Student: The target is an Hsp20 family heat shock protein from Bacteria candidate phyla.

Target sequence: MQKIIPTSIPEVKSSLEALKNAFTSSLHQLVAKGNELQQVAEHLMSGAVARDFPRCDMVEGSGELFVLFELPGLAREDFQLEIGGGLLTVRGEKKSRLQGRGAVIHLGECLYGAFERTVSLPVRVAEDKAAAEFTAGVLIVTLPKAEAGDRPRHPIPIR

Starting minibinder: SPEERRERDIAEIRRRQREYDEIAERAEEEGSLQGLLSVGENFLSELAQFTDSVPVETLIQFGENSIDRLLRRVDRVEEARRRRRRRQ

Structure prediction before any mutation:
């Protein structure tokens, strides 16, 4: 709020120009800020390897390797799981269930979009005997250990 | 739908623009510079309410056009004041 009321032609013109510039600058800054957030979100949600989605745990037992992926909000049809050459890959797309429902975003921390994560297996496994189960948004892959050499790629059935 | 909301909000902005243009016309006729400045301040403040539904570039266009019209009204007040001084 102005404390001094402009009374002259030059003062009023200057005030109107300042108002126009402040308004335009504020709106351009809002667009730039939104674009930066969108670019960061798209980078995080892209299928690039090394992103932290899906989150992954890997645990080695005496005869088996267990790999856990957190896939909250996904159905089995939303992702694919492959193993080959000592690499385990999960890929798919997570869509927001709020997409198209609102125009104002007050908080956006969830990860969405296409994803692809590949992890290197620390031990040799029998890739043709891999099994997976998906329950309550958690994918658990069980990989029996092997002592013999490389295998062809195998699709993993998901129960 | 978001498109329907956008269209409704743009129509509302145009309605408010017409109302403020009428206020500005009366302020110009009275030679009220504070009235013209107040119109600009109030209209642009109301445009900010639509950032969630109307594209920002569209809001900028409405705002800049309104201020440019107000600047022309200020010019006309100046010219009218100069003509009155010459006749007196």
């Amino acid at each position: 709020m102005q404390k001094i009321i402009p009374t002259s032609i030059p003062e009023v013109k200057s005030s109107l120009e300042a108002l126009k510039n402040a308004f335009t600058s504020s709106l351009h800054q809002l667009v730039a800020k939104g674009n930066e957030l969108q670019q960061v979100a798209e980078h995080l949600m892209s299928g690039a390897v090394a992103r932290d989605f899906p989150r992954c745990d890997m645990v080695e037992g005496s005869g088996e390797l267990f790999v856990l992926f957190e896939l909250p909000g996904l159905a089995r049809e939303d992702f694919q799981l492959e193993i080959g050459g000592g690499l385990l890959t999960v890929r798919g797309e997570k869509k927001s269930r709020l997409q198209g429902r609102g125009a104002v975003i007050h908080l956006g921390e969830c990860l969405y979009g296409a994803f692809e994560r590949t992890v290197s297996l620390p031990v040799r496994v029998a890739e043709d005997k891999a099994a997976a189960e998906f329950t309550a948004g958690v994918l658990i892959v069980t990989l029996p250990k092997a002592e013999a050499g490389d295998r062809p790629r195998h699709p993993i059935p998901i129960r | 739908s978001p498109e329907e909301r956008r269209e409704r909000d743009i129509a509302e902005i145009r309605r408010r623009q017409r109302e403020y243009d009428e206020i500005a016309e009366r302020a110009e006729e009275e030679g009220s510079l504070q009235g013209l400045l107040s119109v600009g301040e109030n209209f642009l403040s109301e445009l900010a309410q639509f950032t969630d539904s109307v594209p920002v570039e569209t809001l900028i266009q409405f705002g800049e056009n309104s201020i440019d019209r107000l600047l022309r009204r200020v010019d006309r007040v100046e010219e009218a004041r100069r003509r009155r001084r010459r006749r007196q």

All structures here are modelled, and the effects on binding are predicted from them rather than measured. What does the first step, G40Y, do?

Tutor: It is expected to hurt badly. Gly40, in the binder's second helix, only grazes target Leu19. The tyrosine variant cannot be placed reliably on the target, so I can only infer that a large ring has no room here. Glycine stays.

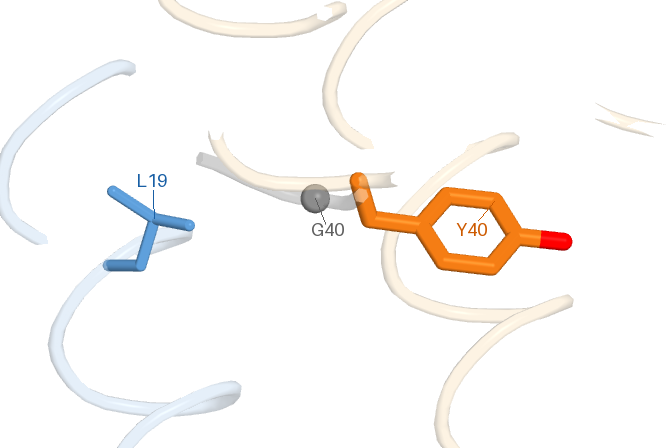
G40Y near target Leu19, overlaid on the earlier pose, with the old residue gray, the new one orange and the target blue. Throughout, dashed lines are the polar contacts of just the one model drawn; the text goes by what most predictions agree on, which may be fewer bonds.

Student: And L36I, in the same helix?

Tutor: Predicted affinity holds about level, so the baseline keeps leucine. Either isomer just brushes target Leu16, which may be why the branching matters little.

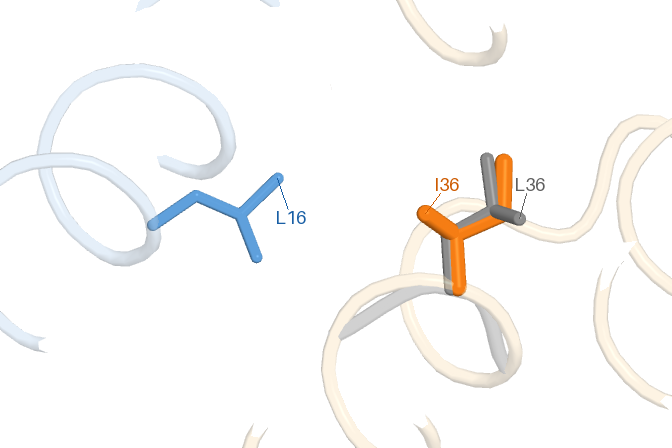
L36I beside target Leu16, with the old binder overlaid on the new pose.

Student: What about I60Y, in helix 3?

Tutor: That swap is predicted to weaken binding and is dropped. Binder Ile60 nestles against target Thr24, Leu27 and His28. The variant has no dependable bound structure, but a long, rigid ring may fit that patch less well than a compact aliphatic group.

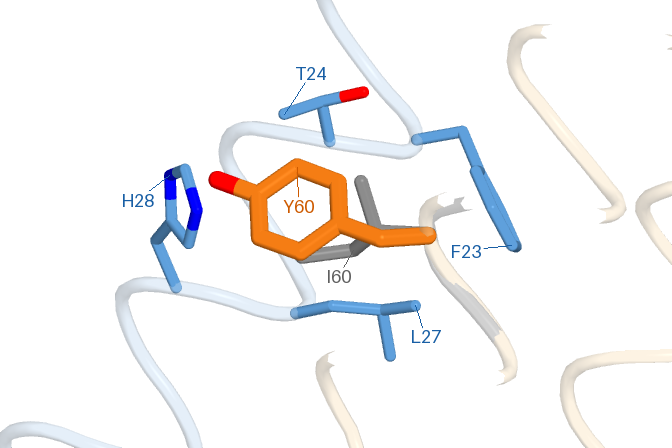
I60Y overlaid on the earlier pose, with target Phe23, Thr24, Leu27 and His28.

Student: How does E19W, in helix 1, fare?

Tutor: Predicted affinity rises sharply, and this becomes the baseline. Binder Glu19 has no lasting contact, whereas tryptophan hydrogen-bonds to the backbone of target Leu121 and lies against Pro122, Val123 and Arg124. Binder Ile23 also comes to rest on target Gly86, Leu87 and Ser120. The indole, offering both a broad face and a hydrogen-bond donor, seems to anchor helix 1 to the target.

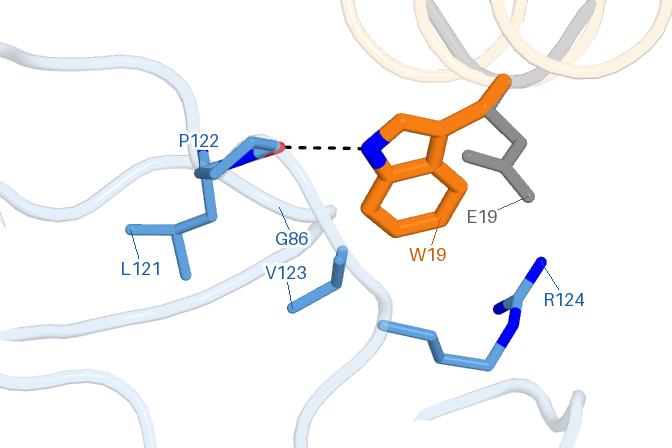
E19W with target Gly86 and Leu121 through Arg124, the old binder overlaid on the new pose.

Student: With Trp19 in place, what does E78D do?

Tutor: The predicted effect is neutral, and Glu78 stays. In helix 3, it touches target Ile9 and forms a salt bridge with Lys13. The shorter aspartate keeps only the Ile9 contact, while a new bridge between binder Glu41 and target Arg51 may compensate.

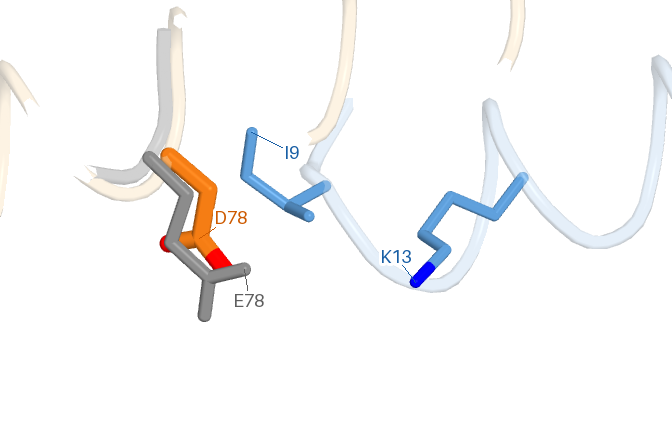
E78D with target Ile9 and Lys13.

Student: And L71V, two turns back?

Tutor: It is expected neither to help nor to hurt, so leucine remains. Binder Leu71 reaches target Lys13, Leu16 and Glu17. Valine reaches only Leu16, and binder Asp68 ends up near the like charge of target Glu17. Perhaps covering Leu16 is this position's main job.

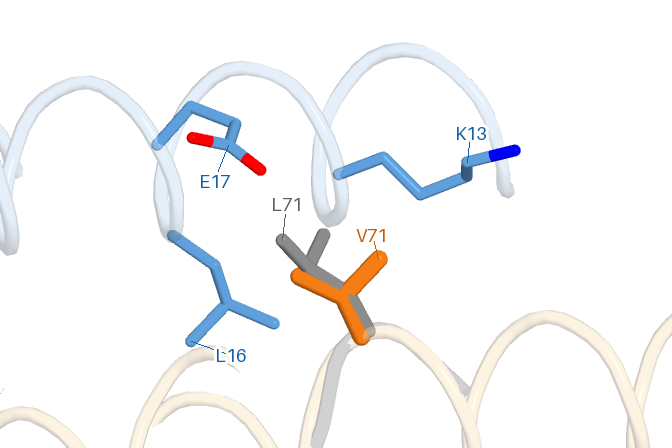
L71V with target Lys13, Leu16 and Glu17.

Student: What happens with S38H, in helix 2?

Tutor: Predicted affinity falls, and serine is retained. Binder Ser38 sits against Val119 on a target strand and hydrogen-bonds with the backbone and side chain of Ser120. Histidine preserves much of this, but the bond from the binder's backbone disappears, as does binder Gln34's contact with target Arg117. The larger residue may disturb a close approach.

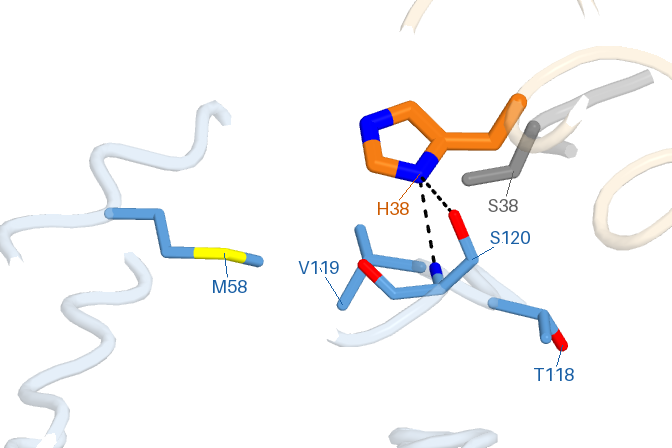
S38H with target Met58, Thr118, Val119 and Ser120.

Student: How about I67W, in helix 3?

Tutor: It is expected to reduce affinity greatly, so the baseline stands. Binder Ile67 fits among target Leu16, Leu19 and Lys20. Tryptophan hydrogen-bonds to the Leu16 backbone but trades Leu19 for Glu17. Binder Thr51, Ile60 and Glu64 also lose their packing against target Leu30, Leu27 and Lys20, respectively, although binder Val56 gains target His28. The bulky ring probably shifts the helix out of its seat.

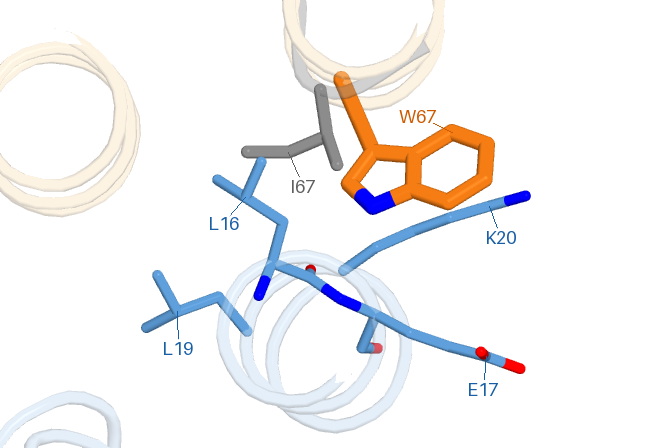
I67W with target Leu16, Glu17, Leu19 and Lys20.

Student: What does Y20L do, next to the binder's Trp19?

Tutor: The predicted effect is negative, and tyrosine stays. Binder Tyr20 skims target Ser120, Leu121 and Pro122, while leucine skims only Ser120. Binder Ile67 also loses target Leu19. Despite its light contacts, the ring may help position the binder.

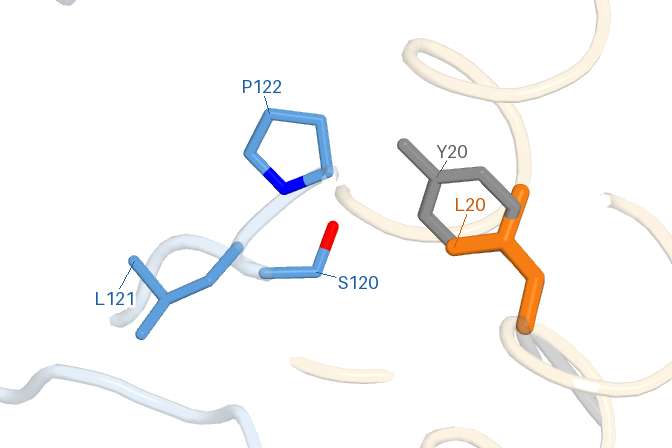
Y20L with target Ser120, Leu121 and Pro122.

Student: And E46H, in helix 2?

Tutor: Predicted binding is essentially unchanged, so the swap is not kept. Binder Glu46 hardly reaches target Pro122, and histidine finds no stable partner. Binder Arg16 gains packing and a backbone hydrogen bond at Pro122, with no evident net benefit.

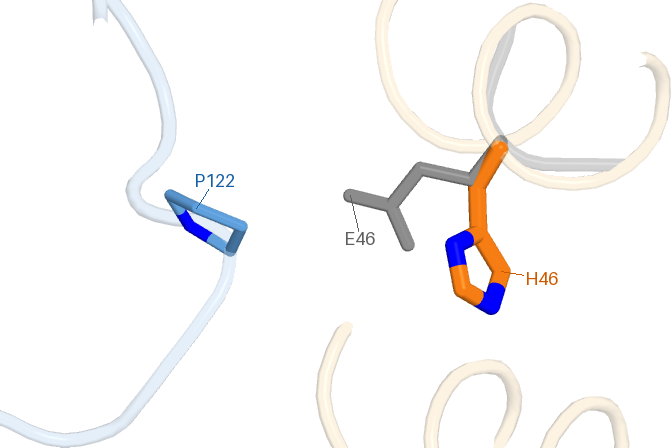
E46H near target Pro122.

Student: What about A48L, further along that helix?

Tutor: It is predicted to strengthen binding and joins the baseline. Binder Ala48 only brushes target Leu44, but leucine extends to target Phe23, Leu27 and Ala41. It likely fills a hydrophobic space that a methyl group leaves open.

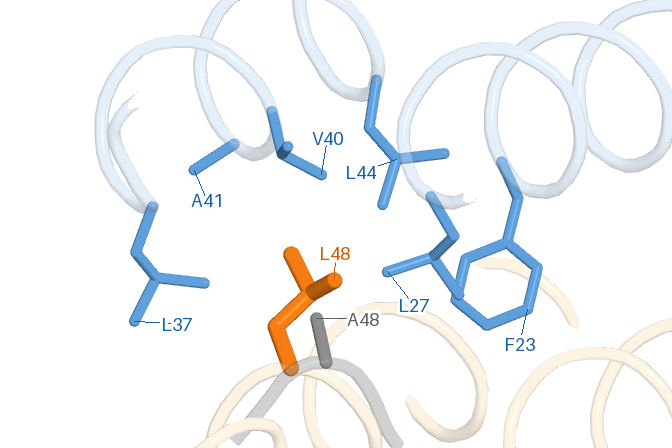
A48L among target Phe23, Leu27, Leu37, Val40, Ala41 and Leu44.

Student: The next step combines S32D, V39I, S45Y and I67L. How does it fare?

Tutor: The set is expected to hurt, and none of it is carried forward. In a binder loop, Asp32 meets target Thr118 more fully than serine does. In helix 2, Ile39 grazes target Ser120 as valine does, and Tyr45 gains target Met45. Binder Leu67 keeps isoleucine's contacts with target Leu16 and Lys20. Meanwhile, binder Trp19 loses a hydrogen bond to the target's Pro122 backbone, and binder Ile23 leaves target Gly86 and Leu87. A loosened helix 1 could explain the result, but no single swap can be blamed.

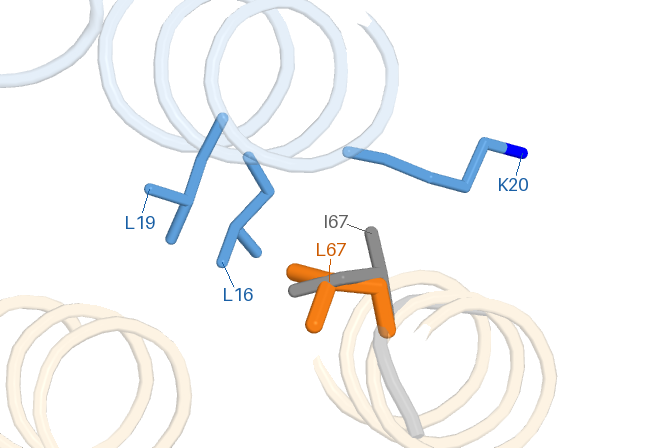
I67L with target Leu16, Leu19 and Lys20.

Student: And Y20W, L37M, I60V and E64H together?

Tutor: Predicted affinity falls, so the baseline is unchanged. Binder Trp20 adds target Ser120 and Leu121 to tyrosine's Pro122 contact, while binder Met37 exchanges target Ser15 and Leu16 for Val12 and Val49. Binder Val60 largely gives up isoleucine's hold on target Thr24, Leu27 and His28, and binder His64 keeps glutamate's partners, target Lys20 and Thr24. Elsewhere in the binder, Arg16 and Leu59 gain contacts while Ile23 loses some. Thinner packing at position 60 is a plausible cause, though this step does not isolate it.

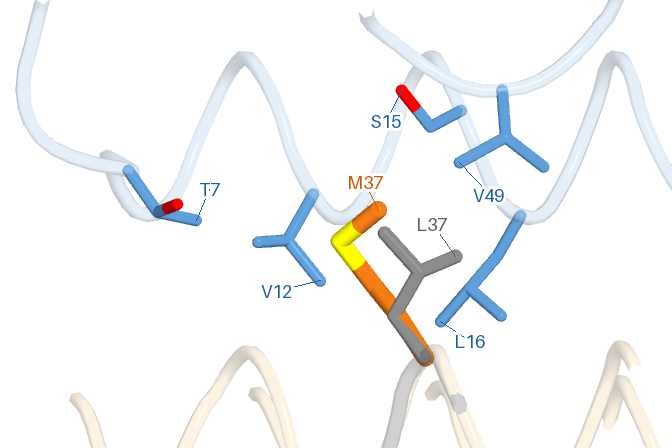
L37M with target Thr7, Val12, Ser15, Leu16 and Val49.

Student: What does N42L do, in helix 2?

Tutor: It is expected to reduce affinity and is set aside. Binder Asn42 hydrogen-bonds to both the backbone and side chain of target Ser120. Leucine's side chain cannot, and merely brushes Thr118 and Ser120. Binder Trp19 and Tyr20 also lose contacts, although binder Gln34 and Leu37 gain target Ile5 and Pro6. This stretch of strand appears to need a polar partner.

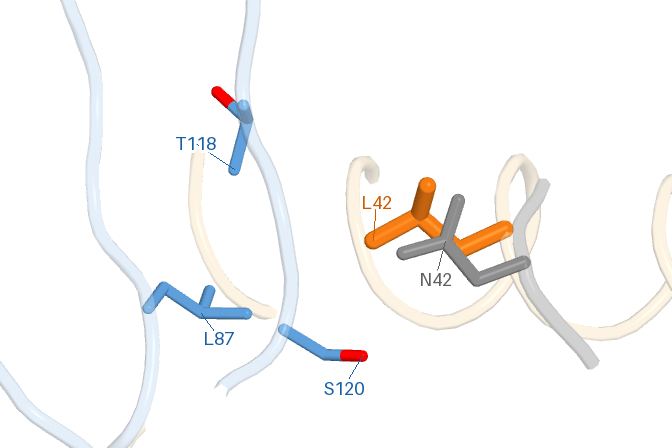
N42L with target Leu87, Thr118 and Ser120.

Student: How about E64K, in helix 3?

Tutor: Predicted affinity hardly moves, and glutamate stays. Both side chains lie along target Lys20, but lysine replaces the hydrogen bond to target Thr24 with simple packing, and binder Glu41 loses target Leu19. Tolerance of the reversal suggests that charge matters little here.

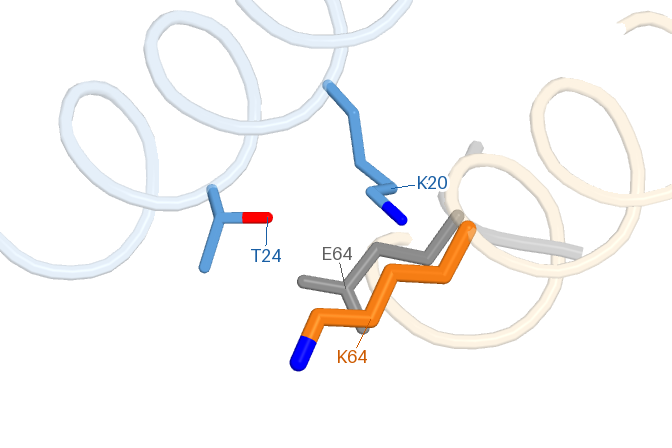
E64K with target Lys20 and Thr24.

Student: What comes of combining R16K, I23V, R26N and S45Q?

Tutor: They are expected to enhance affinity, and all enter the baseline. In helix 1, Lys16 hydrogen-bonds to the target's Pro122 backbone, where arginine has no steady contact, while binder Trp19 loses its own bond there. Binder Val23 keeps target Gly86 and Leu87 but releases Ser120. Binder Asn26 still rests on target Gly85 and adds hydrogen bonds to its backbone and to target Arg151. In helix 2, Gln45 now lightly touches target Leu44 and Met45, and binder Leu48 gains target Leu44. The new polar bonds may drive the gain, but the credit belongs to the group.

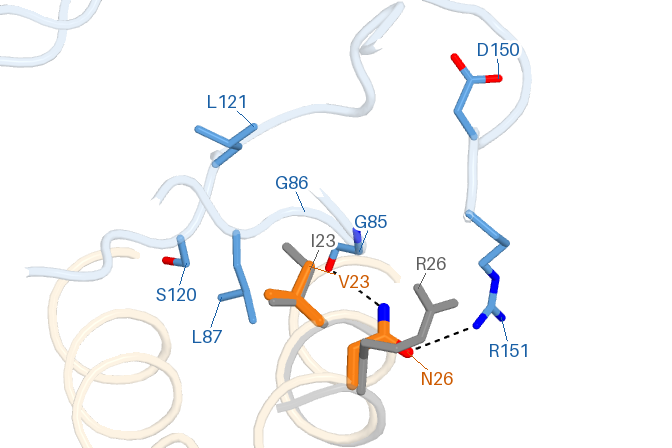
I23V and R26N with target Gly85, Gly86, Leu87, Ser120, Leu121, Asp150 and Arg151.

Student: Which design is best overall?

Tutor: The one carrying R16K, E19W, I23V, R26N, S45Q and A48L, which is predicted to bind far more strongly than the start.

Final sequence: SPEERRERDIAEIRRKQRWYDEVAENAEEEGSLQGLLSVGENFLQELLQFTDSVPVETLIQFGENSIDRLLRRVDRVEEARRRRRRRQ

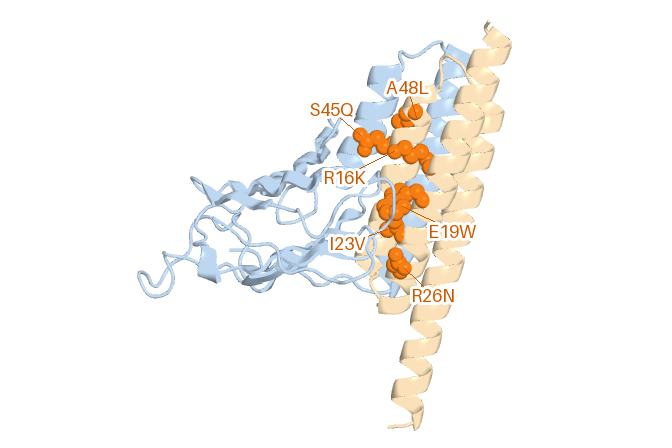
The final complex, with the target pale blue, the binder pale orange and the changed side chains as orange spheres.

Student: So what does this target want from a binder?

Tutor: The predictions favor a mostly aliphatic face against the target's helical surface, from Ile9 to Val31. Binder Leu33, Leu37, Leu44, Leu47, Ile60 and Ile67 supply much of it, and Leu48 extends it. Along the target strand, they favor compact hydrogen-bonding residues, binder Ser38 and Asn42, facing Ser120. At the target loop from Leu121 to Arg124, they favor binder Trp19 with Tyr20 beside it. Binder Lys16, Val23, Asn26 and Gln45 are supported only as a set.

They disfavor large rings at binder positions 40, 60 and 67, histidine at 38, and leucine at 20 or 42, while positions 36, 46, 64, 71 and 78 tolerate the single swaps tried. Added bulk looks most useful where it reaches uncovered target surface without disturbing existing packing or hydrogen bonds.